The starting design is an 81-residue minibinder that lays two helices against a mostly helical face of its target, a STAS domain-containing protein from unclassified Gammaproteobacteria.

Target sequence: MTEGKTADAADDGGGGRLVLPESLTIGEVGNYHEVLVRHLDRQSEVHIDGQALEVVDGAGMQLLLAFVKDAVSRSLPVNWIGASPRLLGSARQLGVSSAMQLDQLQNTH

Starting binder: SMPDWPKEIALNLYKYAKKTLEIVKSGKDTSPAAKEALKNAATDFRKFVQYELGSFTKKERKILKKRIKKVSKEARKVLGQ

The predicted pose of the binder on its target:
Amino acid sequence: MTEGKTADAADDGGGGRLVLPESLTIGEVGNYHEVLVRHLDRQSEVHIDGQALEVVDGAGMQLLLAFVKDAVSRSLPVNWIGASPRLLGSARQLGVSSAMQLDQLQNTH
Amino acid sequence: SMPDWPKEIALNLYKYAKKTLEIVKSGKDTSPAAKEALKNAATDFRKFVQYELGSFTKKERKILKKRIKKVSKEARKVLGQ
Repeated sequence: MTEGKTADAADDGGGGRLVLPESLTIGEVGNYHEVLVRHLDRQSEVHIDGQALEVVDGAGMQLLLAFVKDAVSRSLPVNWIGASPRLLGSARQLGVSSAMQLDQLQNTH
Repeated sequence: SMPDWPKEIALNLYKYAKKTLEIVKSGKDTSPAAKEALKNAATDFRKFVQYELGSFTKKERKILKKRIKKVSKEARKVLGQ
């Protein structure tokens, strides 16, 4: 089960990196779920770049939380490359920074 | 294999709405910011369930509609509406 699949076009990172969009709200959550599912099914670890995310609502945040929880449940390491101030602030407001593994960015940002 | 993600999101939105409701209802934090957080949490929960209604079974819809009604009613009460 050690398959080192690289990203397809939906990953946008060119190296298996998941790059979050500028906007992730209720209108986009359904389609982005498909992106996340395909990424999760093809990786042996998860790399997330959240630096571009500027507009997010509760549905968007819970989608990301569910994605990270699913990765953890599959024993996939989760590595945040970066996170926008909006993403970090929203996670703090919701009390989910630790559950989303965002605490790892305290030392790199 | 990911047919459960809408249920996971709905559950977490519900949990957060209940958390914000309890904070304001108990008087632990009744600031305008806490009340706004409650309004947003209740709205996000209801809108997500409505937007993704086709993603839920009939049984799940029944449960979620009851939860939406309860959260909305209690939020309205503590917000003075």

The binder's first helix presents W5, E8, I9, N12, L13 and Y16 to a surface that includes the target's H33, Q62, L63 and L94. Its second helix sets D44, F48 and Y51 by the target's I26, G27, G58 and A59, and its loop residue M2 rests on the target's D70.

All structures and outcomes here come from computation, not from laboratory measurement. Each candidate carries one or two replacements in the binder and is compared with the reference, the best design up to that point.

The first candidate, L13A, shortens a leucine that lies against the target's G58 and Q62. Predicted affinity falls sharply, and no reliable pose emerges. Glycine has no side chain, so a partner must reach in to cover it, and alanine is probably too short.

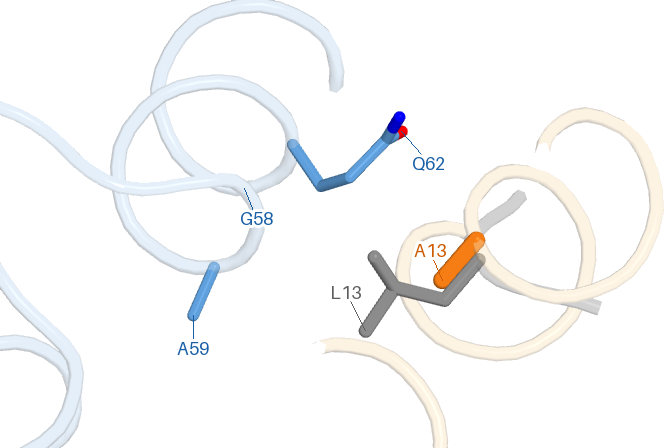
L13A beside the target's G58, A59 and Q62, with the old side chain gray, the new one orange and target residues blue. The close-ups each come from a single predicted structure, whose polar contacts are dashed; the text goes by what most predictions agree on, which may be fewer bonds.

W5Q and K47Y come together, replacing a tryptophan that covers the target's V29, G30, H33 and L63 and a lysine that grazes I26. The result is a steep fall in predicted affinity, with the binder's placement uncertain. Losing the broad ring is a plausible cause, but the two effects cannot be separated.

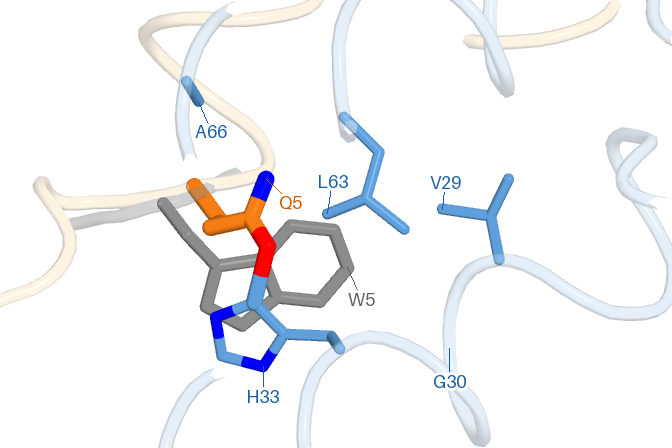
W5Q with the target's V29, G30, H33, L63 and A66.

W5P changes that tryptophan alone, at the same four-residue patch. Predicted affinity drops far below the reference. Proline reaches only the target's H33, and its small ring probably leaves the nonpolar V29 and L63 uncovered.

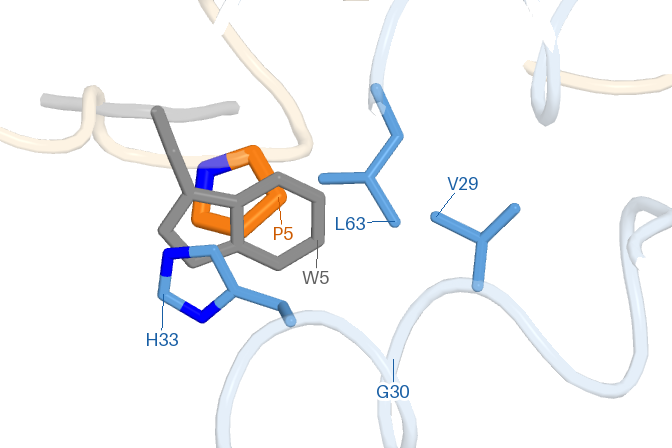
W5P with the target's V29, G30, H33 and L63.

In K19M, methionine takes over from a lysine that just brushes the target's L94. Predicted affinity falls. Methionine finds no lasting partner, and so marginal a contact hardly explains the loss.

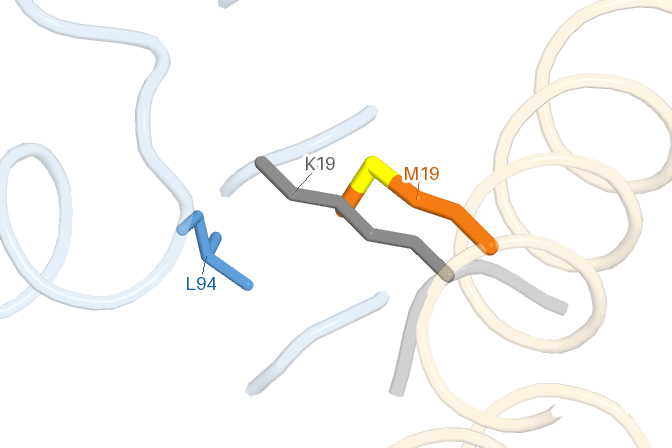
K19M near the target's L94.

W5S puts a small polar residue where tryptophan meets the target's V29, G30, H33 and L63. The loss of predicted affinity is large. Serine holds no stable contact, and although the binder's P3 now meets A66, its I9 leaves Q62 and L63 and its N12 loses a hydrogen bond to Q62. The tryptophan apparently helps seat the rest of the helix.

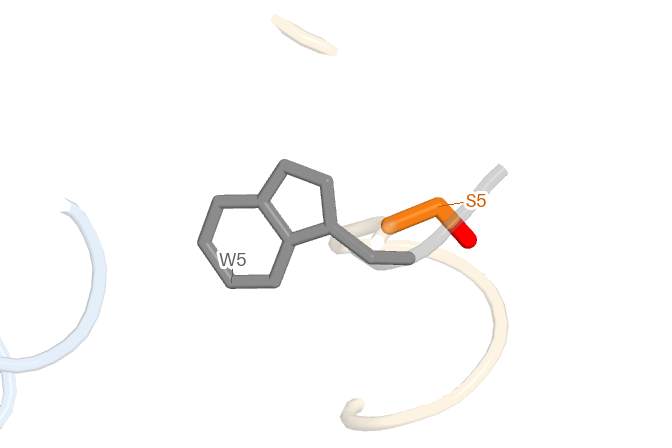
W5S, with the old binder laid onto the new pose and no target residue close enough to draw.

With L13R, arginine replaces the leucine over the target's G58 and Q62. Predicted affinity plunges, and the complex cannot be modelled with confidence. Arginine has ample reach, but its bulky charged tip is probably costly to bury here.

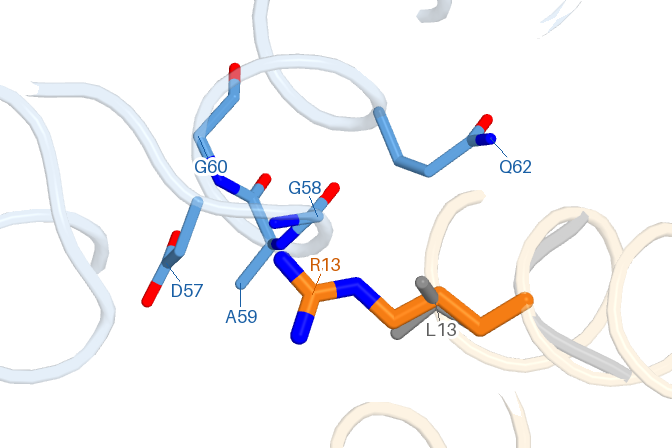
L13R laid onto the earlier design's pose, with the target's D57, G58, A59, G60 and Q62.

Y16I exchanges a tyrosine that hydrogen-bonds to the backbone of the target's Q93 and leans on L94. Here predicted affinity declines. Isoleucine only skims Q62 and L94, which suggests that nonpolar character cannot make up for the ring's reach and its hydroxyl.

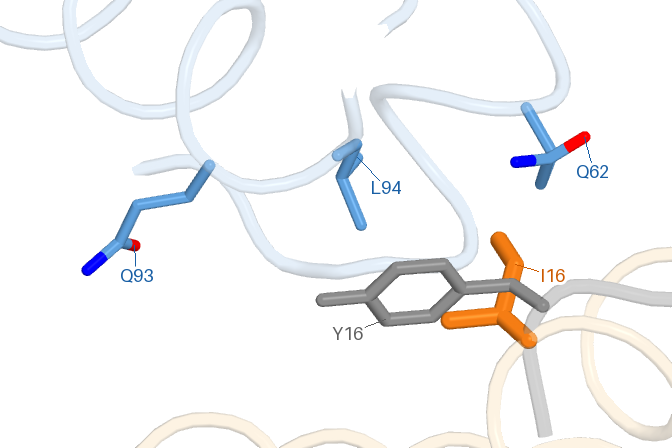
Y16I with the target's Q62, Q93 and L94.

The next candidate pairs Y16T, at that same contact with Q93 and L94, with Y51I, where tyrosine covers the target's I26 and G27. Predicted affinity falls a long way. T16 makes no persistent contact, I51 keeps only I26, and the binder's L13 picks up A59. The previous candidate makes position 16 a suspect, though neither replacement is isolated.

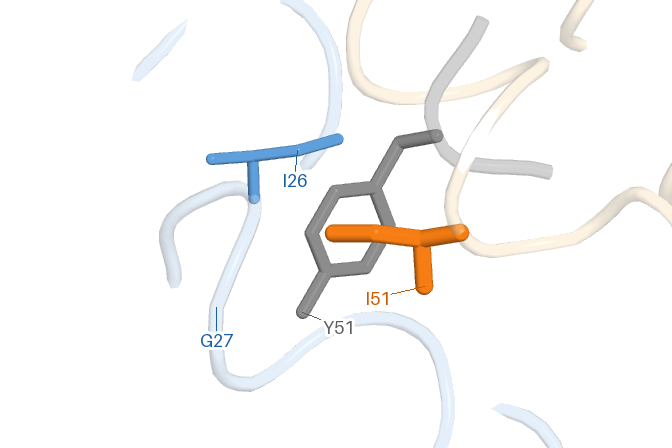
Y51I with the target's I26 and G27.

L13I substitutes an isomer for the leucine on the target's G58 and Q62. Predicted affinity goes down. Isoleucine touches A59 and Q62 but leaves G58, and the binder's N12 loses its hold on Q62, hydrogen bond included. Branching next to the backbone seems to put the bulk in a less useful place.

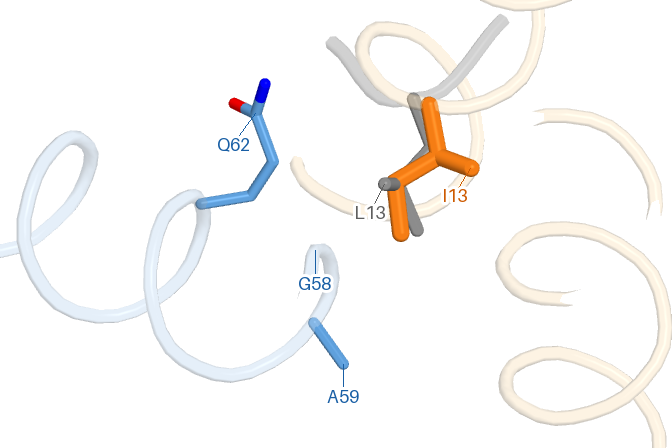
L13I with the target's G58, A59 and Q62.

M2P and D44A together replace the methionine on the target's D70 and an aspartate that touches G58 and hydrogen-bonds to its backbone. A large fall in predicted affinity follows, without a dependable pose. Alanine cannot make that side-chain bond and proline stiffens the loop, so either could be responsible.

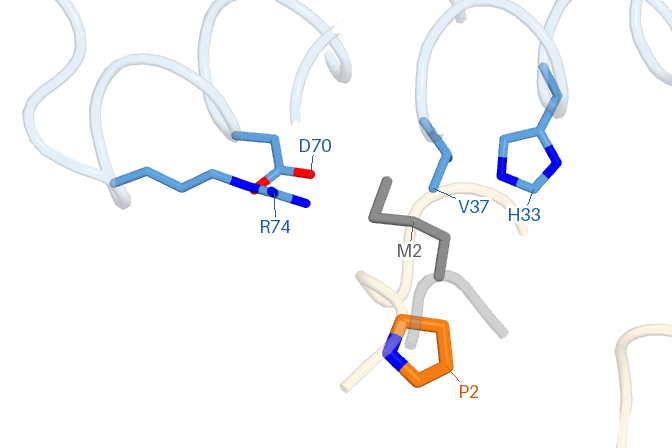
M2P with the target's H33, V37, D70 and R74.

D44E lengthens the aspartate bonded to the target's G58 by one carbon. Predicted affinity rises, and this candidate becomes the reference. Glutamate keeps the backbone hydrogen bond while giving up the close packing on G58. Its longer arm may let the carboxylate reach the backbone with less strain.

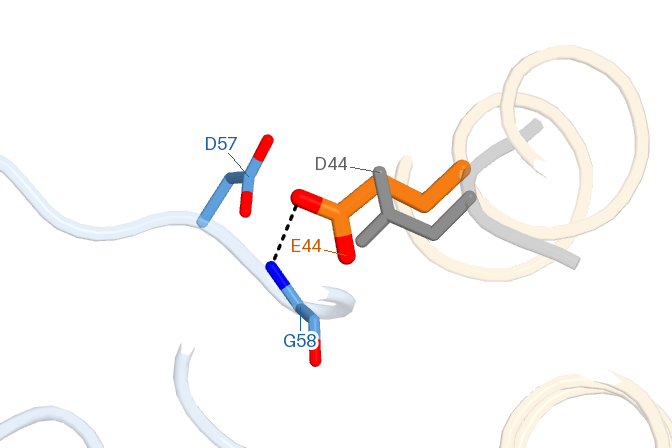
D44E with the target's D57 and G58.

In the new reference, the binder's W5 lies on the target's V29, G30 and H33 and hydrogen-bonds to H33. W5F gives it a smaller ring, and predicted affinity drops steeply. Phenylalanine settles among H33, V37, L63, A66 and D70, while the binder's M2 loses A66 and D70. The ring cannot form tryptophan's hydrogen bond and may displace the methionine, so being aromatic is apparently not enough.

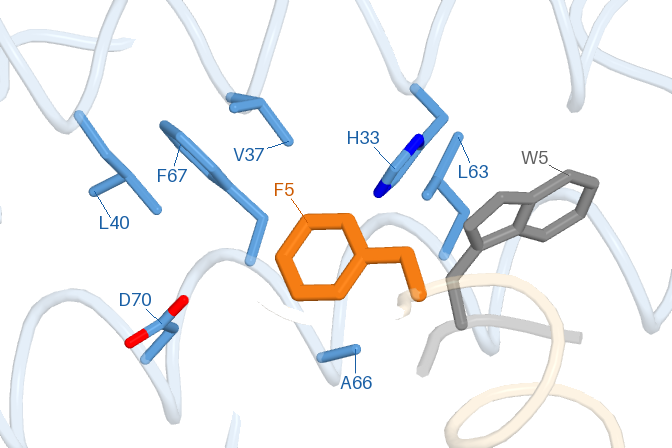
W5F with the target's H33, V37, L40, L63, A66, F67 and D70.

E52F places an aromatic ring where glutamate has no regular contact with the target. Predicted affinity slips below the reference. F52 lands on the target's V29, G30 and H33, and the pose shifts: the binder's W5 gains L36, V37 and A66, while its M2 loses A66, F67 and a backbone hydrogen bond to D70. The new packing seems not to repay the rearrangement.

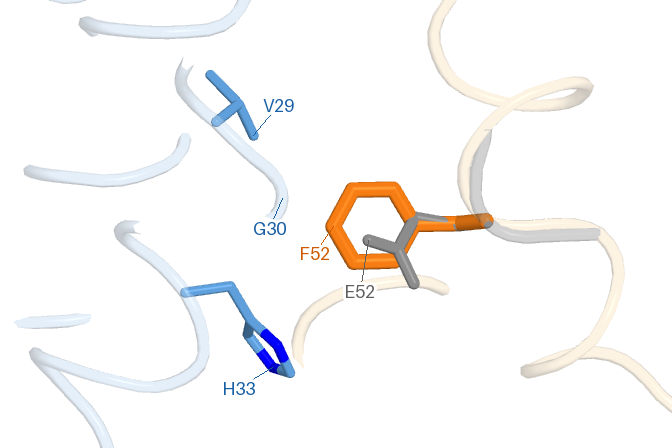
E52F with the target's V29, G30 and H33, the old binder laid onto the new pose.

Y51I and E52F are then combined, changing the tyrosine on the target's I26 and G27 and the unengaged glutamate beside it. Predicted affinity rises, and both replacements join E44 in the reference. I51 holds I26, and F52 again covers V29, G30 and H33. The pose shifts, with the binder's W5 moving from V29 and G30 to L36, V37 and A66, and its M2 leaving F67. Since E52F alone loses ground, the smaller residue at 51 makes the difference in this setting, perhaps by giving the helix room to settle.

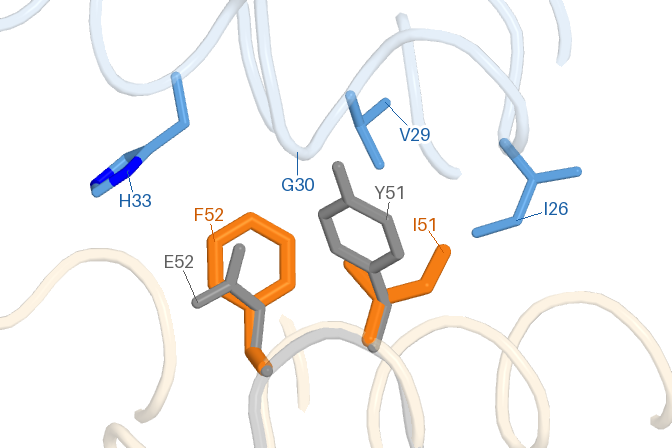
Y51I and E52F with the target's I26, V29, G30 and H33, the old binder laid onto the new pose.

The binder's W5 now sits among the target's H33, L36, V37, L63, A66 and F67 and hydrogen-bonds to D70, while its E8 forms a salt bridge with K69. W5L and E8D shorten both side chains. Predicted affinity falls heavily, and no convincing pose is found. Leucine may underfill the site and aspartate may fall short of the lysine, but their shares are unknown.

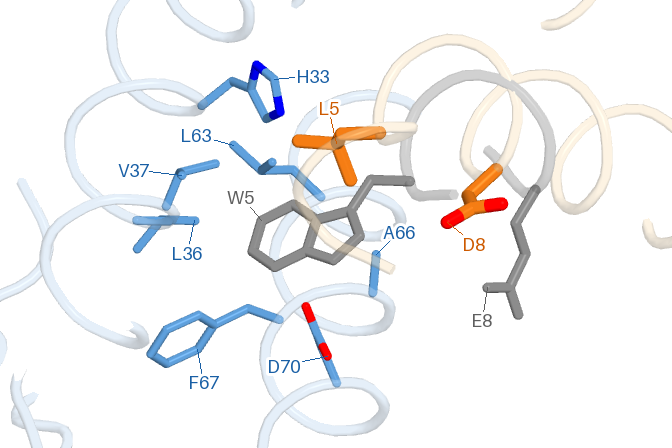
W5L and E8D with the target's H33, L36, V37, L63, A66, F67 and D70.

I9A trims an isoleucine that presses on the target's Q62, L63 and A66. The outcome is a rise in predicted affinity, and A9 is carried forward. Alanine touches only Q62, and the pose shifts again. The binder's W5 withdraws from L36, V37 and A66, while its M2 gains H33 and L36 and hydrogen-bonds to H33 through its backbone. Less bulk at position 9 probably frees both residues to fit better.

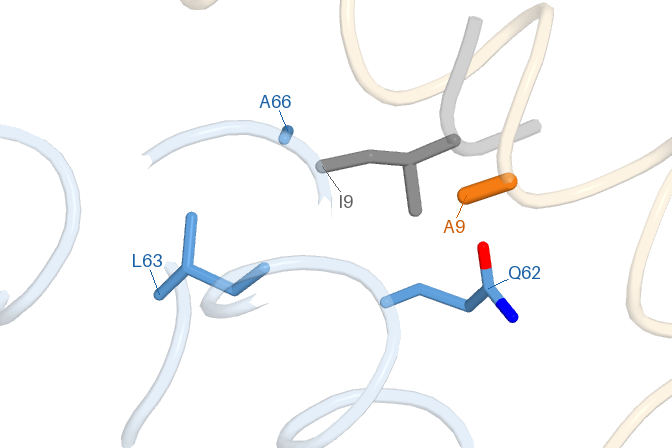
I9A with the target's Q62, L63 and A66.

N12T replaces an asparagine that both touches and hydrogen-bonds to the target's Q62. Predicted affinity suffers a large fall. Threonine keeps the contact without the bond, and the salt bridge from the binder's E8 to K69 also disappears. The amide likely supplies a reach and geometry that the shorter hydroxyl cannot match.

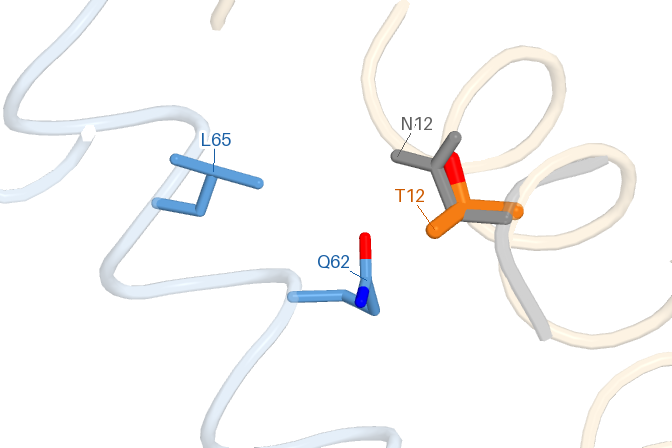
N12T with the target's Q62 and L65.

W5N acts on a tryptophan that now covers the target's V29, H33, Q62 and L63. Predicted affinity tumbles, leaving the pose unresolved. Asparagine can donate a hydrogen bond but presumably offers far too little nonpolar surface.

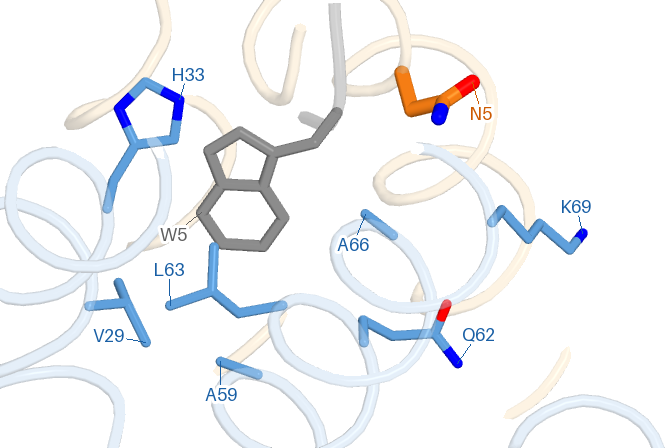
W5N with the target's V29, H33, A59, Q62, L63, A66 and K69.

L13M puts an unbranched chain in place of the leucine on the target's G58 and Q62. Predicted affinity is essentially unchanged, and the reference keeps leucine. Methionine makes the same contacts, consistent with a site that suits a long nonpolar residue with no branch next to the backbone.

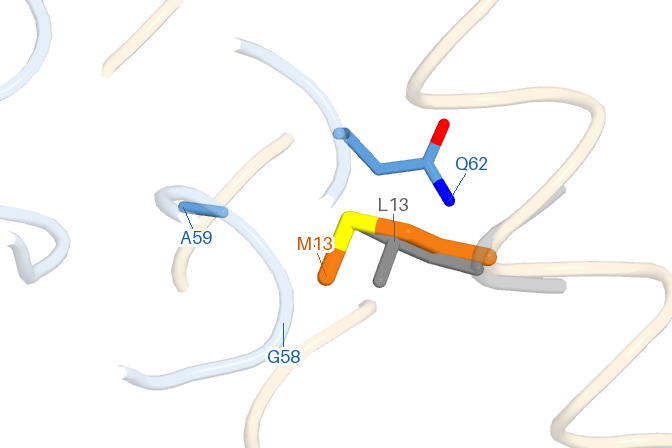
L13M with the target's G58, A59 and Q62.

The best design overall carries I9A, D44E, Y51I and E52F. Its interface is modelled with confidence, and its predicted affinity is far above that of the start.

Final binder: SMPDWPKEAALNLYKYAKKTLEIVKSGKDTSPAAKEALKNAATEFRKFVQIFLGSFTKKERKILKKRIKKVSKEARKVLGQ

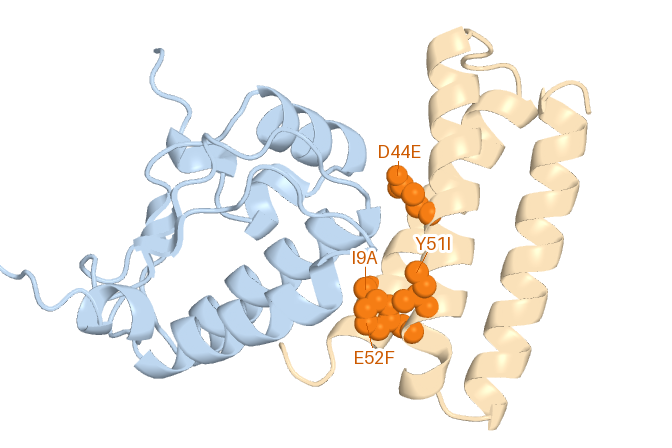
The final complex, with the target pale blue, the binder pale orange and the side chains that differ from the start as orange spheres.

Against this target, the predictions favor tryptophan at binder position 5, over the target's V29, H33, Q62 and L63, and leucine or methionine at 13, over G58 and Q62. They favor asparagine at 12 to bond with Q62, tyrosine at 16 to reach Q93 and L94, and glutamate at 44 for the G58 backbone. Isoleucine at 51 and phenylalanine at 52 are favored as a pair by the target's I26 and V29, and with them in place a small residue suits position 9. The binder's M2 along H33 to F67 and D70, E8 opposite K69, and F48 on I26 and A59 complete the modelled interface, though none is tested alone.

The predictions discourage anything smaller than tryptophan at 5, short, charged or beta-branched residues at 13, threonine at 12, isoleucine at 16, methionine at 19, and phenylalanine at 52 while tyrosine remains at 51.